Client: The target is a flavin reductase-like domain-containing protein, with this sequence: MTVDATALRSVLRAHPSGVTVLTAAGSDGPLGVTVTSFTSISAEPALVAVALADTSTTWTKMAHSEHFAIHLLGADQVATALRFATPGVDRFAPPTAWYSGPFDVPYLAACRGRLLCSRHSTVRLGDHHLLVGSVEQVEHGERGDGLVHRHGDLQPVTTPPPART

The starting design is a 66-residue minibinder: SRREAVRKEMSRVFARLRKEYGKTREMRQRLLNLVTEFGAELHRSDDPDAVRAEYRARFAALVAAQ

How does it sit?

Consultant: Two helices lie against the target's strands and loops. From helix 1, Arg7 touches target Ser100 and forms a salt bridge with Asp104, while Phe14 and Arg18 meet Phe103. Helix 2 runs from target Glu136 and Gln137 past Pro102 to Tyr99. All structures and binding effects here are inferred by computation, not observed.

Client: Binder His43 rests on target Tyr99. Is binding preserved with H43I?

Consultant: No, it's predicted to fall sharply. The binder has no reliable placement; perhaps branched isoleucine cannot replace a flat, polar ring against tyrosine.

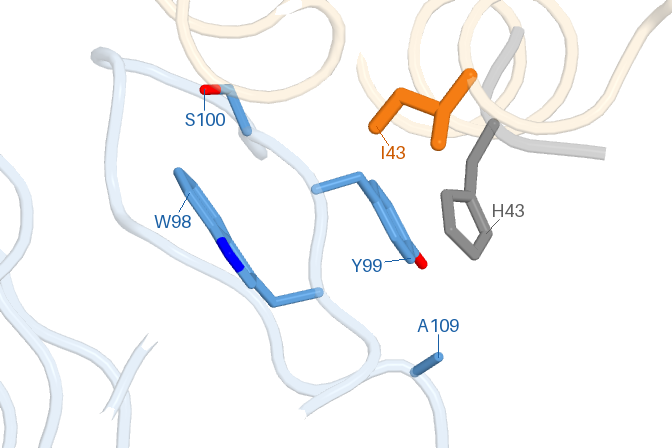
H43I by target Trp98, Tyr99 and Ser100, with the old side chain gray, the new orange and the target blue. Here and below, any dashes link polar atoms that lie close in one sampled model; a bond that most other predictions lack is treated as absent in the text.

Client: Binder Leu32 touches target Pro102, Leu116, Glu136 and Gln137. Is L32M enhancing, neutral or detrimental?

Consultant: Strongly detrimental, as modelled. Docking becomes uncertain, so a similarly hydrophobic residue is not enough in this design.

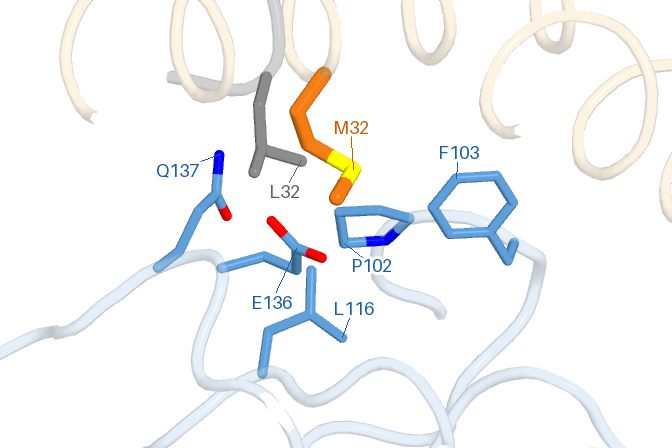
L32M amid target Pro102, Phe103, Leu116, Glu136 and Gln137.

Client: Binder Arg18 leans on target Phe103. Does R18E make the binder stickier?

Consultant: No, likely less sticky. Glu18 still touches Phe103, but packing by binder Leu32 and Thr36 thins despite gains elsewhere. A negative charge may suit this aromatic patch poorly.

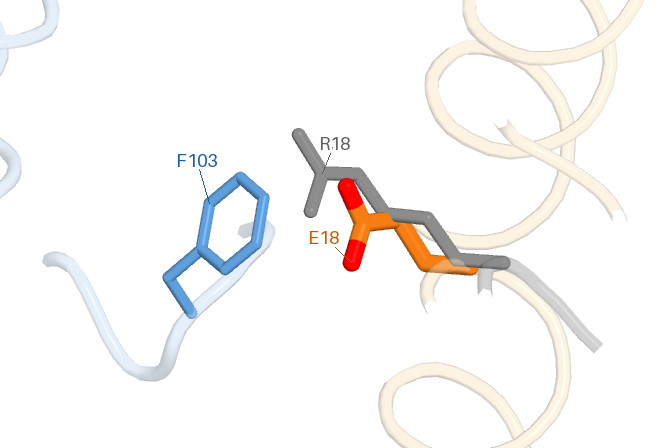
R18E beside target Phe103.

Client: Binder Phe14 also meets target Phe103. How would you characterise F14M?

Consultant: Very unfavourable: predicted binding suffers. Met14 holds no lasting contact, and although binder Tyr21 reaches Phe103, Arg7 loses its salt bridge. Ring-to-ring packing probably helps seat helix 1.

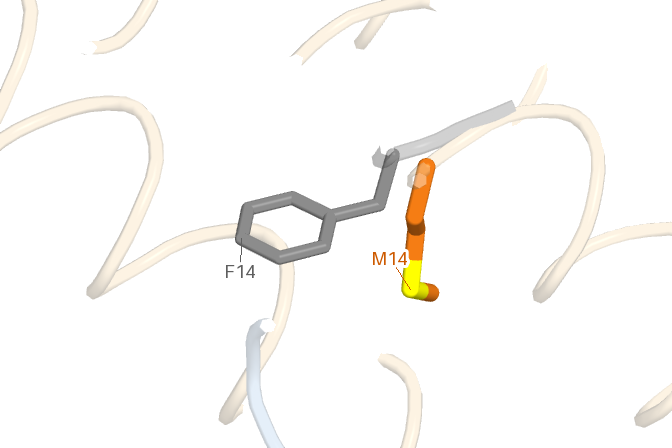
F14M, with the old binder laid onto the new pose.

Client: Binder Ala40 and His43 both lie against target Tyr99. A40E with H43W: good idea or bad?

Consultant: Bad; expected binding drops steeply. Neither new residue stays on the target. Both are larger and may crowd the site, though their effects can't be separated.

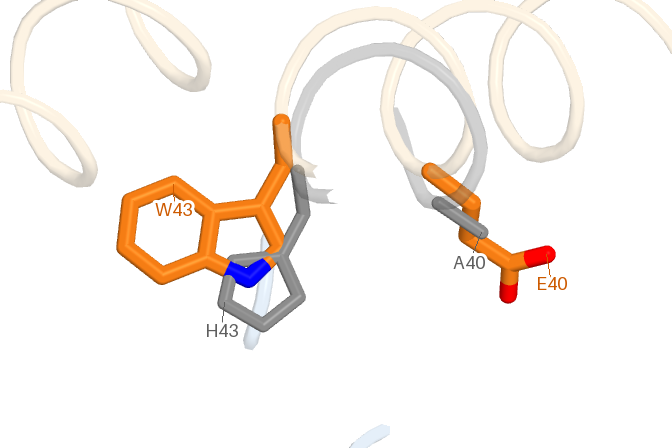
A40E and H43W, with the old binder laid onto the new pose.

Client: Binder Gln29 hydrogen-bonds to the backbone of target Glu136, and Asn33 to Gln137. Does binding survive Q29N with N33L?

Consultant: No, it's greatly reduced in the prediction, with no dependable pose. Asparagine shortens the reach and leucine's side chain cannot hydrogen-bond; either could matter.

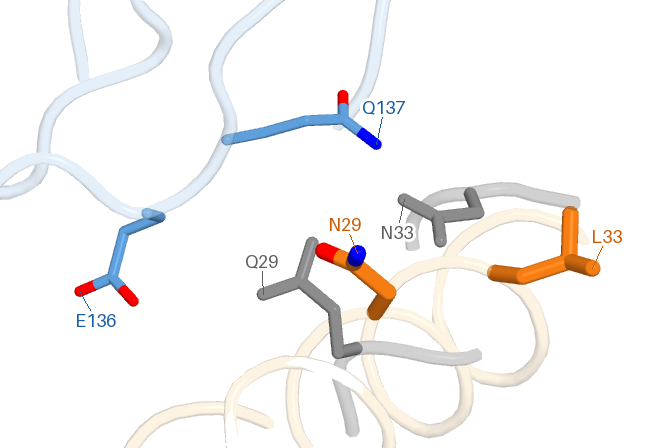
Q29N and N33L near target Glu136 and Gln137.

Client: How would you classify R18M with Q29S, at the binder residues touching target Phe103 and Glu136?

Consultant: Neutral, by prediction. Both contacts fade, but binder Ser11 bonds to Asp104, Phe14 reaches Pro102 and Arg28 pairs with Glu136, perhaps compensating. The start remains the running best.

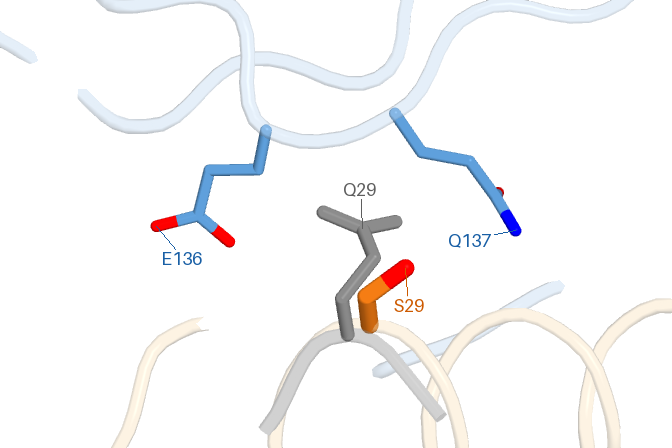
Q29S near target Glu136 and Gln137.

Client: Binder Thr36 touches and hydrogen-bonds to target Gln137. Is T36Q likely to be stickier?

Consultant: No, likely far less sticky. Gln36 still touches Gln137 and bonds to Glu139, but binder Gln29 loses its bond to Glu136 and Leu32 repacks. The longer side chain may displace helix 2.

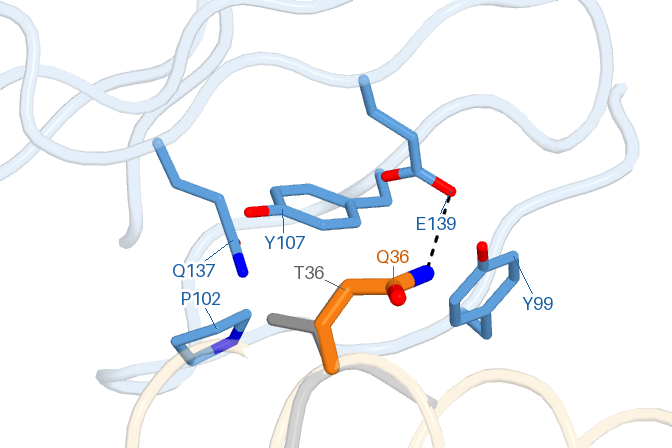
T36Q among target Tyr99, Pro102, Tyr107, Gln137 and Glu139.

Client: Binder Val35 sits on target Pro102, and His43 on Tyr99. What is the effect of V35Y with H43V?

Consultant: Very unfavourable for modelled binding, with no settled arrangement. Tyrosine may be too bulky, but losing His43 could suffice.

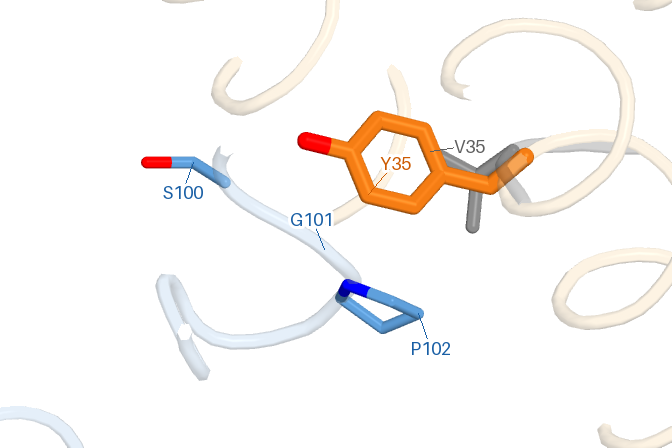
V35Y beside target Ser100, Gly101 and Pro102.

Client: And T36S with H43V, at the binder's contacts with target Gln137 and Tyr99: good idea or bad?

Consultant: Bad; computed binding plunges and the placement is unreliable. Serine keeps a hydroxyl but lacks threonine's methyl. With His43 also replaced, its own effect is unknown.

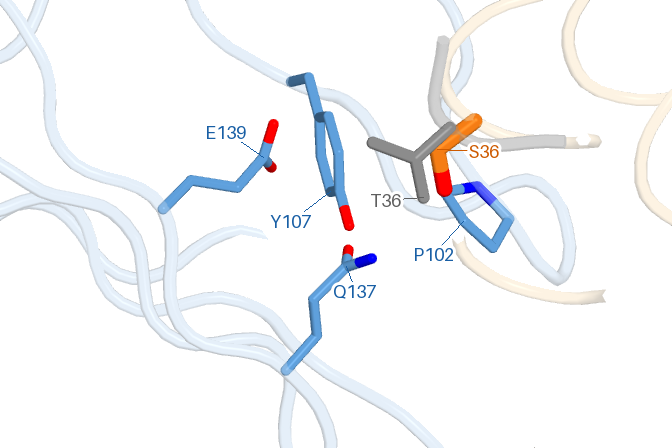
T36S near target Pro102, Tyr107, Gln137 and Glu139.

Client: Binder Asn33 hydrogen-bonds to target Gln137. Is binding preserved with N33S alone?

Consultant: No, a large loss is predicted. Ser33 makes no lasting contact and the binder shifts, bringing its Arg3 to Asp104 and Met10 to Phe103. Serine is probably too short to hold Gln137.

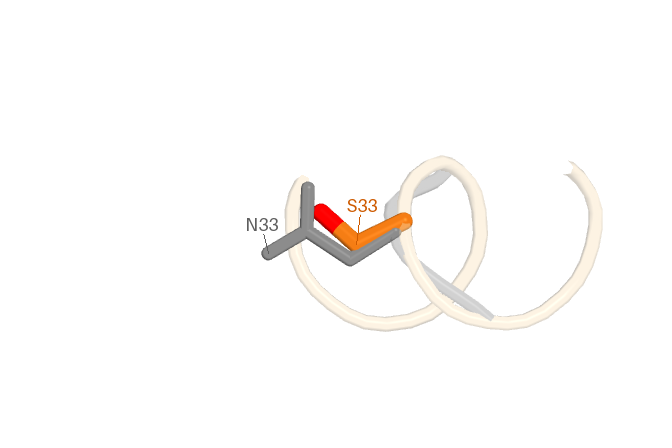
N33S, with the old binder laid onto the new pose.

Client: Binder Arg18 meets target Phe103, and His43 meets Tyr99. Is R18N with H43L enhancing, neutral or detrimental?

Consultant: Heavily detrimental in the prediction, leaving no trustworthy pose. Earlier His43 replacements make that mutation the likelier culprit, though it isn't isolated.

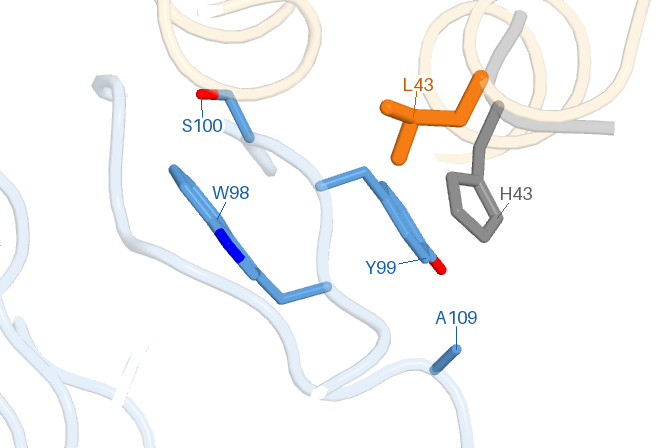
H43L by target Trp98, Tyr99 and Ser100.

Client: Binder Gly39 grazes target Tyr99 and Ser100, while Ala40 rests on Tyr99. Is G39L with A40P stickier?

Consultant: No, likely much less sticky, and the docking is unresolved. Leucine may lack room, and proline tends to disrupt helices.

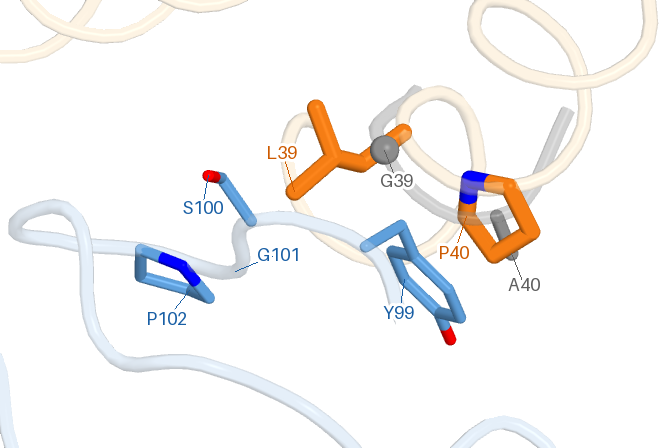
G39L and A40P along target Tyr99 to Pro102.

Client: Back to binder Arg18, against target Phe103. How would you characterise R18Y?

Consultant: Favourable: predicted binding improves, and this candidate becomes the running best. Tyr18 keeps the Phe103 contact, binder Leu32 joins it there, Phe14 gains Pro102 and Ser11 bonds to Asp104. Those last two also appear with R18E, so the aromatic ring is the more plausible cause.

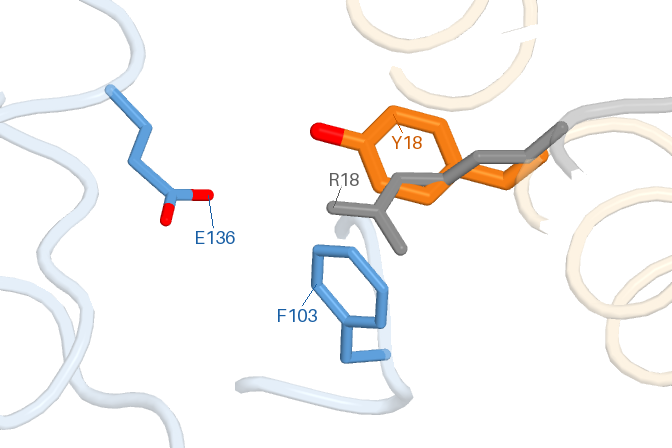
R18Y near target Phe103 and Glu136.

Client: Now binder Tyr18 touches target Phe103, and Gln29 bonds to Glu136. Y18L with Q29F: good idea or bad?

Consultant: Bad; modelled binding drops sharply. Leu18 still meets Phe103, but Phe29 finds no stable partner and binder Leu32 leaves Glu136 and Gln137. Losing the ring, the hydrogen bond or both could explain it.

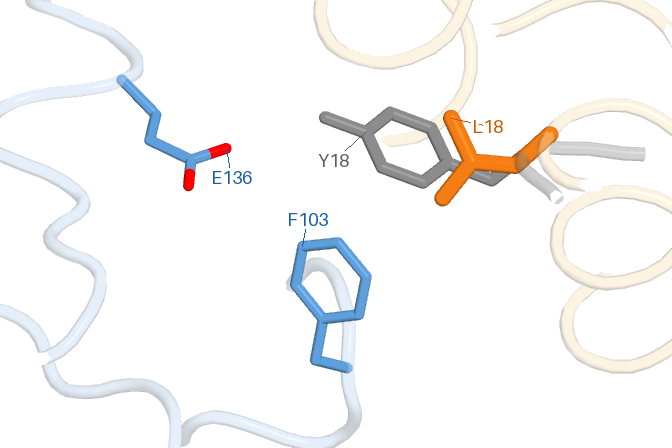
Y18L near target Phe103 and Glu136.

Client: In the running best, Thr36 touches target Tyr107 and bonds to Gln137. Is binding preserved with T36M?

Consultant: No, it's expected to be far weaker, with no clear pose. Like glutamine, methionine may be too long here.

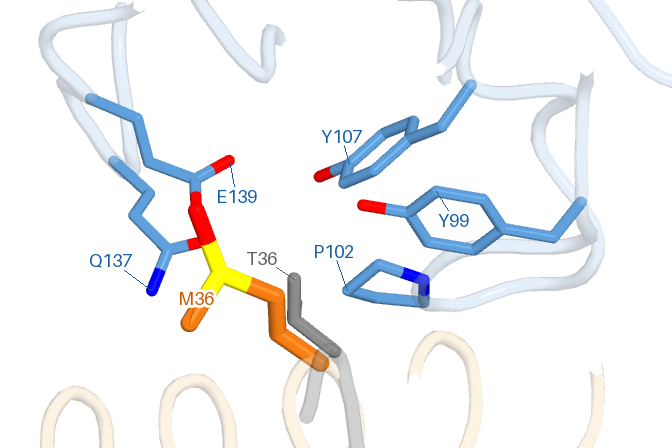
T36M among target Tyr99, Pro102, Tyr107, Gln137 and Glu139.

Client: Binder Leu32 now contacts target Pro102, Phe103, Glu136 and Gln137. How would you classify L32A?

Consultant: Severely detrimental, as computed. The binder has no convincing placement, probably because alanine leaves a gap at the centre of the interface.

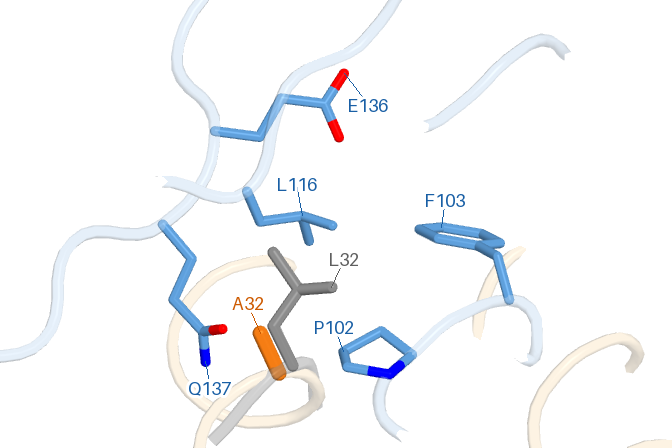
L32A amid target Pro102, Phe103, Leu116, Glu136 and Gln137.

Client: Binder Arg25 only brushes target Glu44, while Leu32 fills that centre. Is R25W with L32M stickier?

Consultant: Yes, likely stickier, and both mutations join Tyr18 in the running best. Trp25 has no persistent target contact; Met32 covers Pro102, Phe103 and Gln137. Binder Gln29 gains a bond to Gln137 as Thr36 loses its own. L32M alone fares badly in the starting design, so Tyr18 or Trp25 may change its setting, but the contacts don't show how.

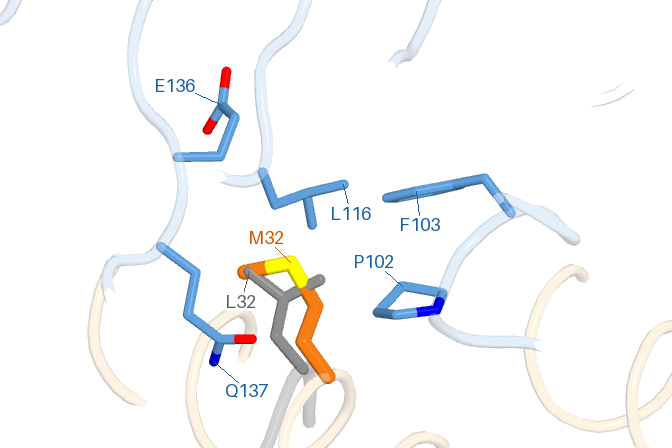
L32M amid target Pro102, Phe103, Leu116, Glu136 and Gln137.

Client: Binder Ser11 bonds to target Asp104, and Tyr18 meets Phe103. What is the effect of S11Q with Y18R?

Consultant: Very unfavourable: predicted binding suffers and the pose becomes doubtful. Glutamine may overshoot Asp104, or Met32 may depend on Tyr18; this pair can't distinguish them.

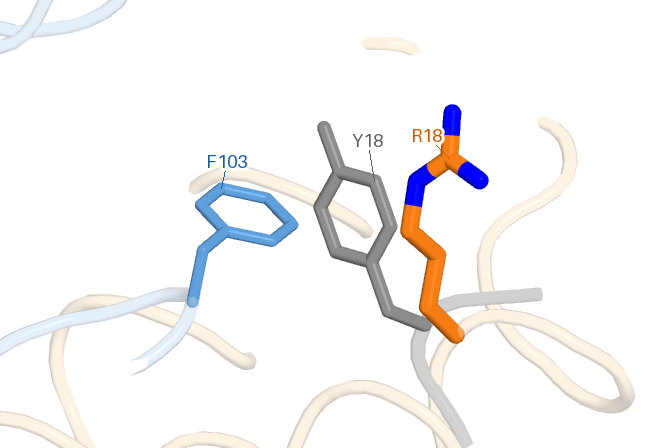
Y18R beside target Phe103, with the variant laid onto the earlier pose.

Client: Which design is best overall?

Consultant: The one carrying R18Y, R25W and L32M, predicted to bind far better than the start, with a confidently modelled interface: SRREAVRKEMSRVFARLYKEYGKTWEMRQRLMNLVTEFGAELHRSDDPDAVRAEYRARFAALVAAQ

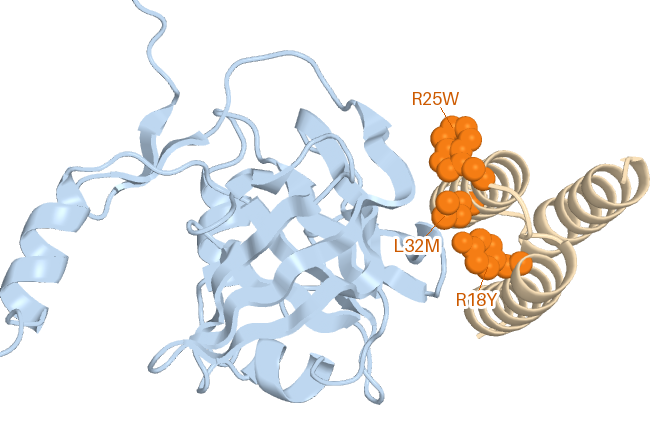
The final complex, with the target pale blue, the binder pale orange and the changed side chains as orange spheres.

Client: What does this target want from a binder?

Consultant: The predictions favour hydrophobic cover over target Pro102 and Phe103: aromatic rings at binder positions 14 and 18, valine at 35 and a sizeable side chain at 32, where methionine succeeds only alongside Tyr18 and Trp25. Around that patch they favour polar partners, with binder Arg7 and Ser11 for target Asp104, Asn33 for Gln137, and the more negotiable Gln29 for Glu136 and Gln137.

They also favour compact residues at binder positions 36, 39 and 40, though the last two change only in pairs. His43 is worth keeping: in the final model it touches target Ala97 and Tyr99 and bonds to the Trp98 backbone, and every candidate replacing it fares far worse. They argue against glutamate at 18, shrinking 32 or 33, lengthening 36, and assuming that a mutation acts alike in every background.